Fitting a nanobody to the surface of a thioredoxin

A surface that mixes exposed tryptophans and aliphatic side chains with acidic residues poses a chemical problem: a binder has to cover the oily parts without stripping water from charges it cannot satisfy. Here that surface belongs to thioredoxin from Parachlamydia acanthamoebae, and the binder is a nanobody. All structures and binding effects described here are computed rather than measured.

Target sequence: MDKSWLFALLLLLSVNDLKAESPYQSNNFLVEEITEENFYSKTQERPTLIDFYAPWCGSCIIFEPTFVKIAQEMRERVIFYKVNIDTSWNLLEQYEIVSIPTLIFFKDGREINRHEGELPENSLKAFIYSNL

Starting nanobody: QVQLQESGGGLVQPGGSLRLSCTASESTFDINFRGWYRQISGKERELVARININIPLTDYSDSVKGRFTITRDNTKNTVYLQMNSLKRGDTAVYYCNALQFVGNRLSRIWGQGTQVTVSS

Predicted complex (target, then binder):
């Protein structure tokens, strides 16, 4: 058995393992922010979960990592967006947002269900699955 | 709960100018969104102008674009509405509006209103 082939295989495995800390693994996944201009078109085609938030909202900031994580895990089943209520004032009023964060689940451009407040990861998954 | 006090309303001739002020009763980091609405007699309250106090974002109704300017002075907890080229159709009660958090809930706060009358 050729020893040079074994060394080449080990080096390939070692190089691949050492490259595991790429920037894409360090929070590079992003949830798209949508606006009043594209809201209707973005909510028509697939089941959609929207986080209504504001950047100054403490509980919104704490919740965002959970929302982004689940958005990445479930992206083949549900599209995830966020809406900044500071810049989408008509959406704030149309959907009667009275607390943030508020999660609204859409099918075919229609509100199916909502949740007011942040959710732990398992509860967020349960909320999504119950509306699929 | 924060209170809003409007001032600067009054009687003015067509083509004239007025400056409205809206002062919040206290400085709080929870008040993020301020605007001016008006109620023309016999109509529902309508948006005039909005300003975000944290980012450079304003919004105007089509009826006032180019004539009205909303500005802020965060050091005075005050938002201003400069109204130029006033028309008789601008006669209304003008209300200041803000959003304030109480915990996770949004509370919409209104001033008591200031009358603007455009008449010759």
């Amino acid at each position: 058995m050729d020893k040079s082939w074994l060394f080449a295989l080990l080096l390939l495995l070692s190089v691949n393992d050492l490259k595991a800390e790429s920037p894409y693994q360090s929070n590079n996944f992003l949830v798209e922010e949508i606006t009043e201009e594209n809201f209707y078109s973005k909510t028509q085609e697939r089941p959609t979960l929207i986080d209504f938030y504001a950047p100054w909202c403490g509980s919104c900031i704490i919740f965002e990592p959970t929302f982004v994580k689940i958005a990445q895990e479930m992206r083949e089943r549900v599209i995830f967006y966020k809406v900044n209520i500071d810049t989408s004032w008509n959406l704030l009023e149309q959907y009667e947002i009275v607390s943030i964060p508020t999660l609204i689940f859409f099918k075919d451009g229609r509100e199916i269900n909502r949740h007011e407040g942040e959710l732990p990861e398992n509860s967020l998954k349960a909320f999504i699955y119950s509306n699929l | 709960q924060v209170q809003l006090q409007e001032s600067g309303g009054g009687l003015v001739q067509p083509g004239g100018s007025l400056r409205l002020s809206c002062t919040a009763s206290e400085s709080t980091f929870d008040i993020n969104f301020r605007g001016w609405y008006r109620q023309i007699s016999g109509k529902e309250r309508e948006l005039v102008a909005r300003i975000n106090i944290n980012i450079p974002l304003t919004d105007y109704s089509d009826s006032v674009k180019g004539r009205f300017t909303i500005t802020r002075d965060n050091t005075k907890n005050t938002v201003y509405l400069q109204m130029n080229s006033l028309k008789r159709g601008d006669t209304a009660v003008y209300y200041c509006n803000a959003l304030q958090f109480v915990g996770n809930r949004l509370s919409r706060i209104w001033g008591q209103g200031t009358q603007v009358t455009v008449s010759s």

Numbering is sequential along each chain, not by an antibody scheme. Each variant edits the baseline, the best nanobody so far.

The first variant is L106F, in the CDR3 loop. Binder L106 rests against target V98, and their backbones share a hydrogen bond. The edit is predicted to strengthen binding greatly and becomes the baseline. The phenylalanine keeps that bond and spreads across target W56, V98, S99 and I100, while binder F33 gains contact with target I85 and D86. The ring probably fills this hydrophobic patch more completely than leucine does.

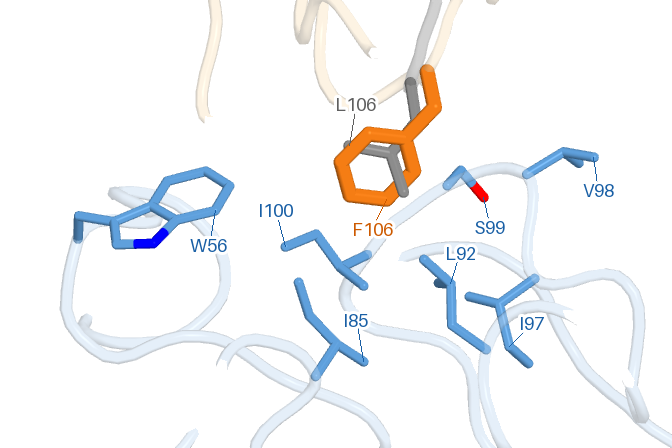
L106F, with the old side chain in gray, the new one in orange, and target residues including W56, V98 and I100 in blue. In every panel, a dashed line is a polar contact in that particular model; the text counts only contacts that most of the models share.

Next come I55Y, N104M and F106V. Binder I55 grazes target D86, N104 hydrogen-bonds to target S59 and the I100 backbone, and F106 covers the hydrophobic patch. The variant scores far below the baseline. It cannot be placed reliably on the target, so losing the ring and the polar amide is only a plausible explanation.

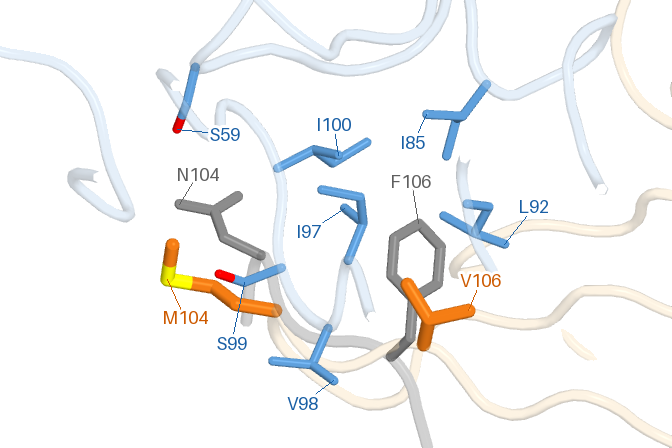
F106V and N104M near target S59, V98 and I100.

Another variant combines I51P, N52D and F106L. Binder I51 lightly brushes target W89, N52 hydrogen-bonds to target D86, and F106 lies over the patch. The predicted loss is large, and no dependable binding geometry emerges. Proline may distort CDR2, aspartate may repel D86, and leucine gives up the ring.

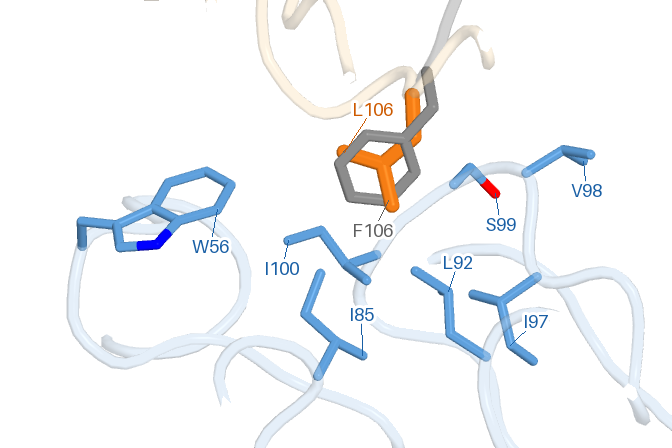
F106L beside target W56, V98 and I100.

N32W, R50Y and I55H alter CDR1 and CDR2. Binder N32 touches target W56, and I55 sits at the edge of target D86. Binder R50 lies against target W89, hydrogen-bonds to N90 and forms a salt bridge with E93. The combination is predicted to weaken binding. The new tryptophan reaches further, to target I85, D86 and L92, but Y50 keeps only W89 and H55 hardly engages. Losing arginine's polar contacts may outweigh the added packing.

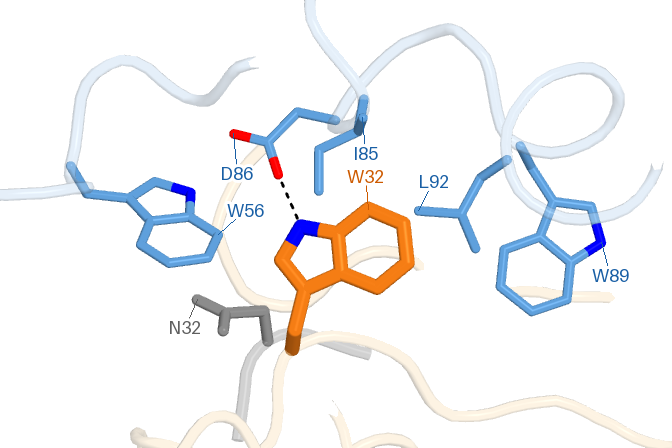
N32W among target W56, I85, D86 and L92.

T58Y, N104G and F106M change a binder threonine that skims target W89, the asparagine bonded to target S59, and the ring on the patch. Together they are predicted to destabilize the complex severely. The backbone hydrogen bonds survive and Y58 stays peripheral, but glycine loses S59 and methionine touches only target L92 and V98. Backbone pairing apparently needs support from the side chains.

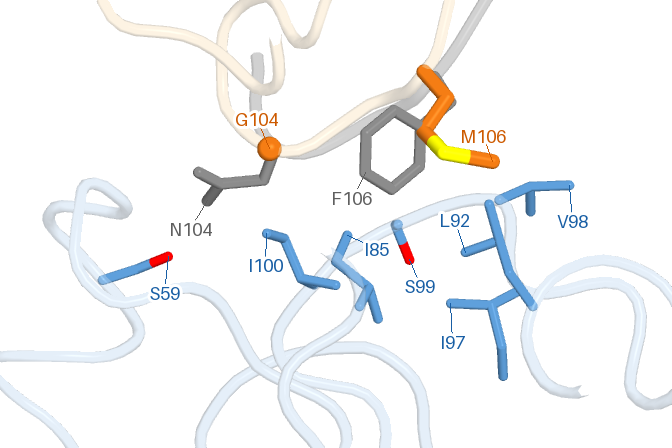
F106M and N104G with target S59, L92, V98 and I100.

N32I alone replaces the binder asparagine that leans on target W56. Predicted binding is about the same, so the baseline stays. Isoleucine leans on W56 too, suggesting that this contact does not need an amide.

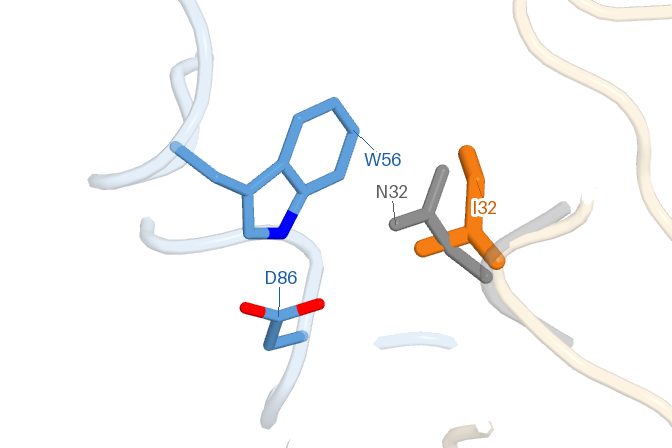
N32I next to target W56 and D86.

The same N32I then appears with D30N and F106L. Binder D30 has no lasting target contact, while N32 and F106 both touch target W56. This variant scores below the baseline. L106 meets target L92 and V98 but leaves W56, S99 and I100, and binder N52 loses its bond to target D86. Given the earlier comparison of leucine and phenylalanine, position 106 is the likeliest cause.

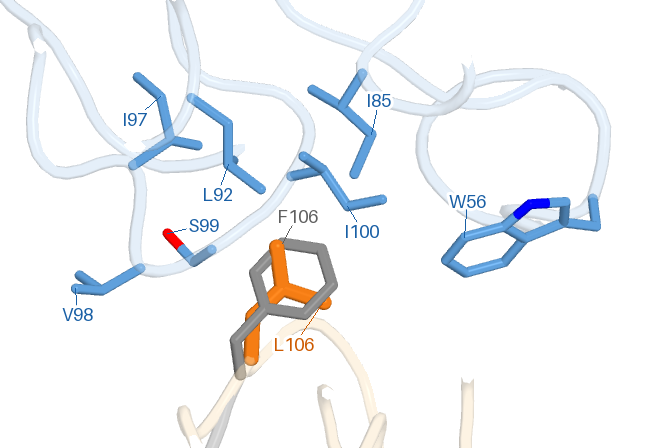
F106L with target W56, L92, V98 and S99.

Now N32I joins F33Y and N52S. Binder N32 touches target W56, F33 contacts target I85, D86 and W89, and N52 bonds to D86. The result is a predicted gain, and all three edits carry forward. I32 stays on W56, Y33 and S52 both meet W89, and the tyrosine hydrogen-bonds to target E93. Binder F106 trades target W56 for I85 and L92, and binder L99 also reaches L92, although N104 loses its backbone bond. Better seating around W89 and L92 may explain the gain, which cannot be assigned to one edit.

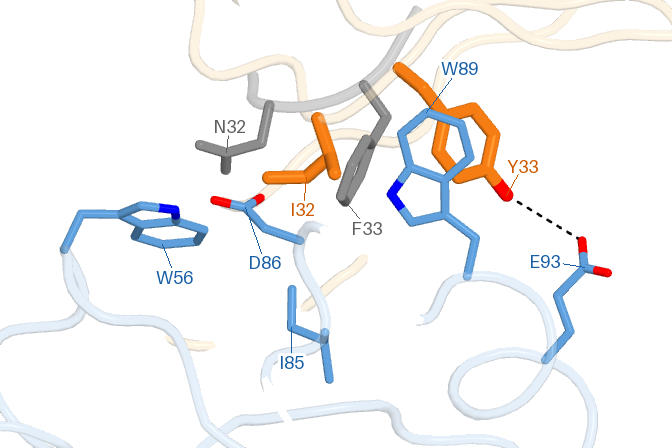
F33Y and N32I with target W56, W89 and E93.

R50S shortens the binder side chain that engages target W89, N90 and E93. It is predicted to weaken binding. Serine makes no persistent target contact, presumably because it is too short, and it has no charge to offer E93.

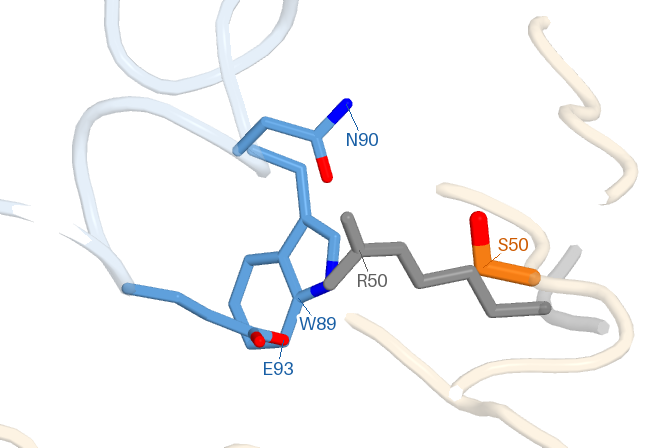
R50S facing target W89, N90 and E93.

R34M and I55L change two binder residues that have no steady target contact in this baseline. The pair is predicted to stabilize the complex and is kept. L55 settles against target D86 and binder N104 regains its backbone bond to target I100, while binder L57 slips off target T87 and W89. Leucine's shape may suit this edge better. M34 still makes no contact, so any contribution from it is unexplained.

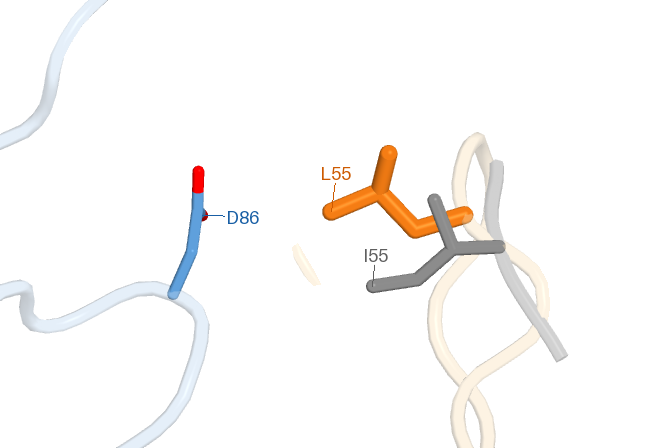
I55L beside target D86.

The next variant carries R50I, S52T and L99F. Binder R50 spans target W89, N90 and E93, S52 touches W89, and L99 touches target L92. It scores far below the baseline. The replacements still pack against W89 or L92, but the bonds from position 50 to N90 and E93 vanish, and binder F106 loses target L92 and I97. The missing charge probably matters, and F99 may crowd the neighboring ring.

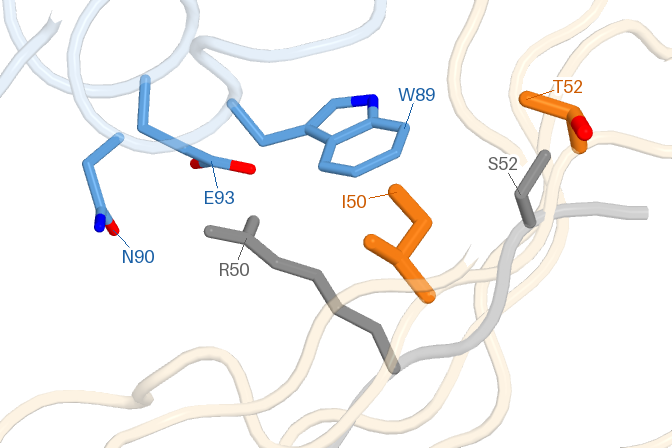
R50I and S52T near target W89, N90 and E93.

R50T, R105P and F106Y involve the binder's salt bridges to target E93 and E116, along with the ring that now covers target I85, L92 and I97 through I100. A large predicted loss follows, with no trustworthy placement. Removing positive charges, constraining the backbone and burying a hydroxyl could each contribute.

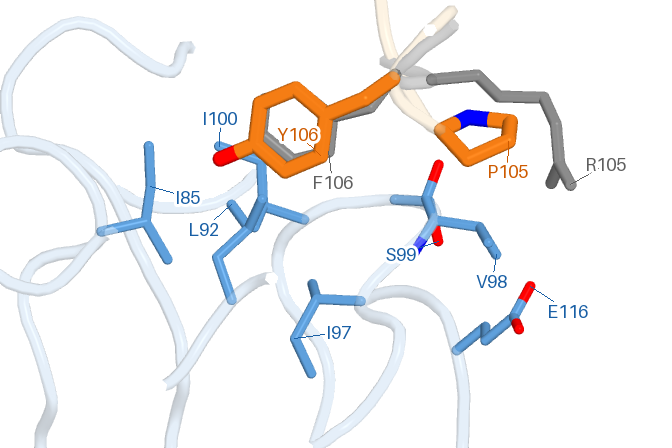
F106Y and R105P, laid onto the earlier design's pose, near target L92, V98 and E116.

R108K swaps a binder arginine that lies against target E93 and forms a salt bridge with it. The variant scores about level with the baseline and is not adopted. Lysine makes the same contacts, so either positive side chain seems to serve.

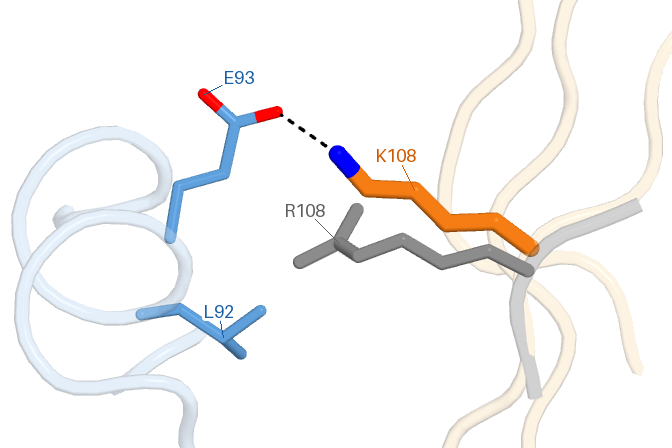
R108K beside target L92 and E93.

R50Y now comes by itself, replacing the binder arginine on target W89, N90 and E93. It is predicted to weaken binding sharply. Tyrosine retains W89 and finds a hydrogen bond to the target D86 backbone, but gives up N90 and E93. As with serine, the likely cost is the loss of a long, charged side chain that reaches both.

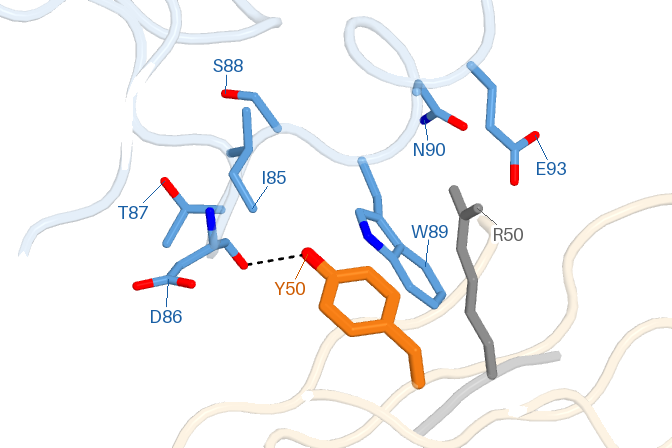
R50Y among target D86, W89, N90 and E93.

Y33N, S52R and F101W follow. Binder Y33 and S52 sit against target W89, and F101 against target W56 and I100. The outcome is a predicted loss. R52 adds a salt bridge to target D86 and W101 adds target S99, yet binder N104 loses its hydrogen bonds to target S59 and I100. The bulky tryptophan may displace CDR3, though the other edits could share the blame.

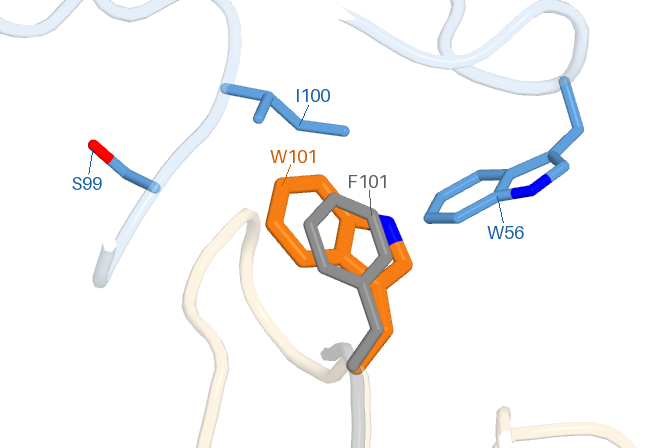
F101W with target W56, S99 and I100.

F101V, V102N and G103N rewrite a stretch of CDR3 in which only F101 steadily touches the target, at W56 and I100. This variant scores above the baseline and replaces it. V101 keeps just W56, and neither new asparagine makes a lasting contact, but binder N104 now nestles against target C57 and I100. A smaller residue at 101 may make room for it, or the asparagines may reshape the loop.

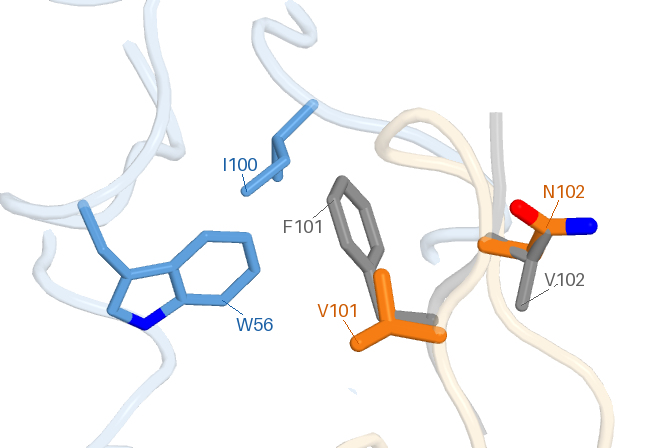
F101V and V102N near target W56 and I100.

In I32L, Y33F and V101F, the outgoing binder residues I32 and V101 touch target W56, and Y33 touches target W89. The edits are predicted to destabilize the complex greatly. Those contacts persist and F101 regains target I100, while binder N104 loses its packing against target C57 and I100. That fits competition for space between positions 101 and 104, although the contacts hardly explain the size of the loss.

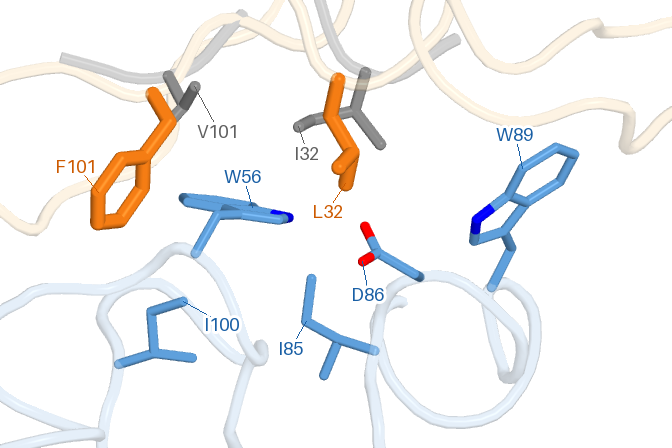
I32L and V101F with target W56, W89 and I100.

Y33D, R50T and R108E replace the binder tyrosine on target W89 and the arginines paired with target E93. The variant scores far below the baseline, and its position on the target is uncertain. Exchanging positive charge for negative near D86 and E93 probably creates repulsion.

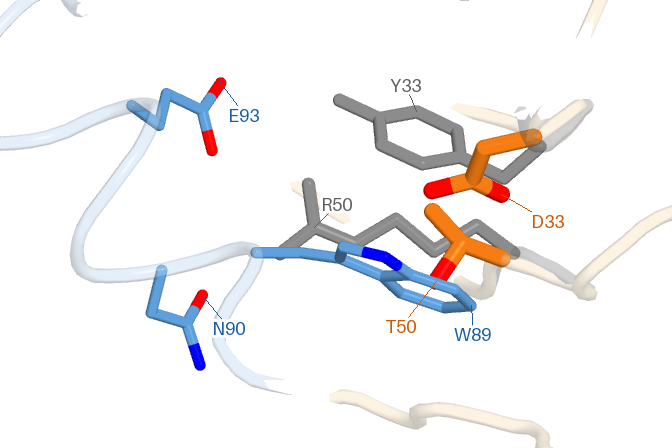
R50T and Y33D, laid onto the earlier design's pose, near target W89, N90 and E93.

The best design overall carries N32I, F33Y, R34M, N52S, I55L, F101V, V102N, G103N and L106F. It scores far above the starting nanobody, and its interface is predicted with confidence.

Final nanobody: QVQLQESGGGLVQPGGSLRLSCTASESTFDIIYMGWYRQISGKERELVARISINLPLTDYSDSVKGRFTITRDNTKNTVYLQMNSLKRGDTAVYYCNALQVNNNRFSRIWGQGTQVTVSS

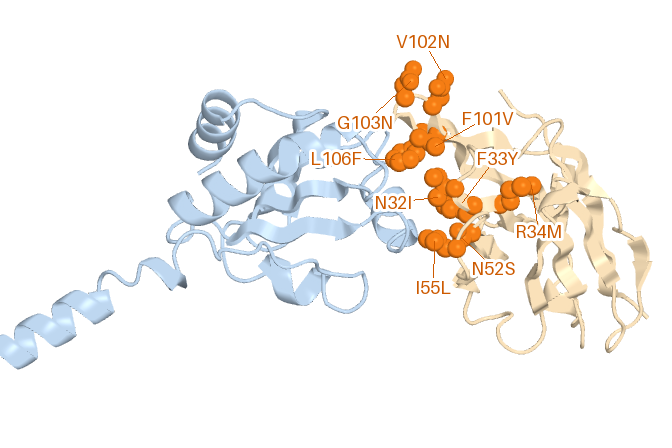
The final complex, with the target in pale blue, the binder in pale orange, and side chains that differ from the start as orange spheres.

For this target, the predictions favor phenylalanine at binder position 106, covering target I85, L92 and I97 through I100 while its backbone pairs with V98. They also favor arginine at 50, which combines packing on target W89 with polar bonds to N90 and E93. Either arginine or lysine serves at 108. The favored design keeps binder R105 paired with target E116 and binder N104 bonded to target S59 and I100, though neither is changed in isolation.

With support only from combined edits, the predictions prefer binder Y33 and S52 against target W89, L55 beside target D86, and a compact V101 on target W56, where position 32 accepts asparagine or isoleucine. They argue against aliphatic side chains at 106, neutral replacements at 50 and, more tentatively, bulky rings at 101 or new acidic residues facing target D86 and E93.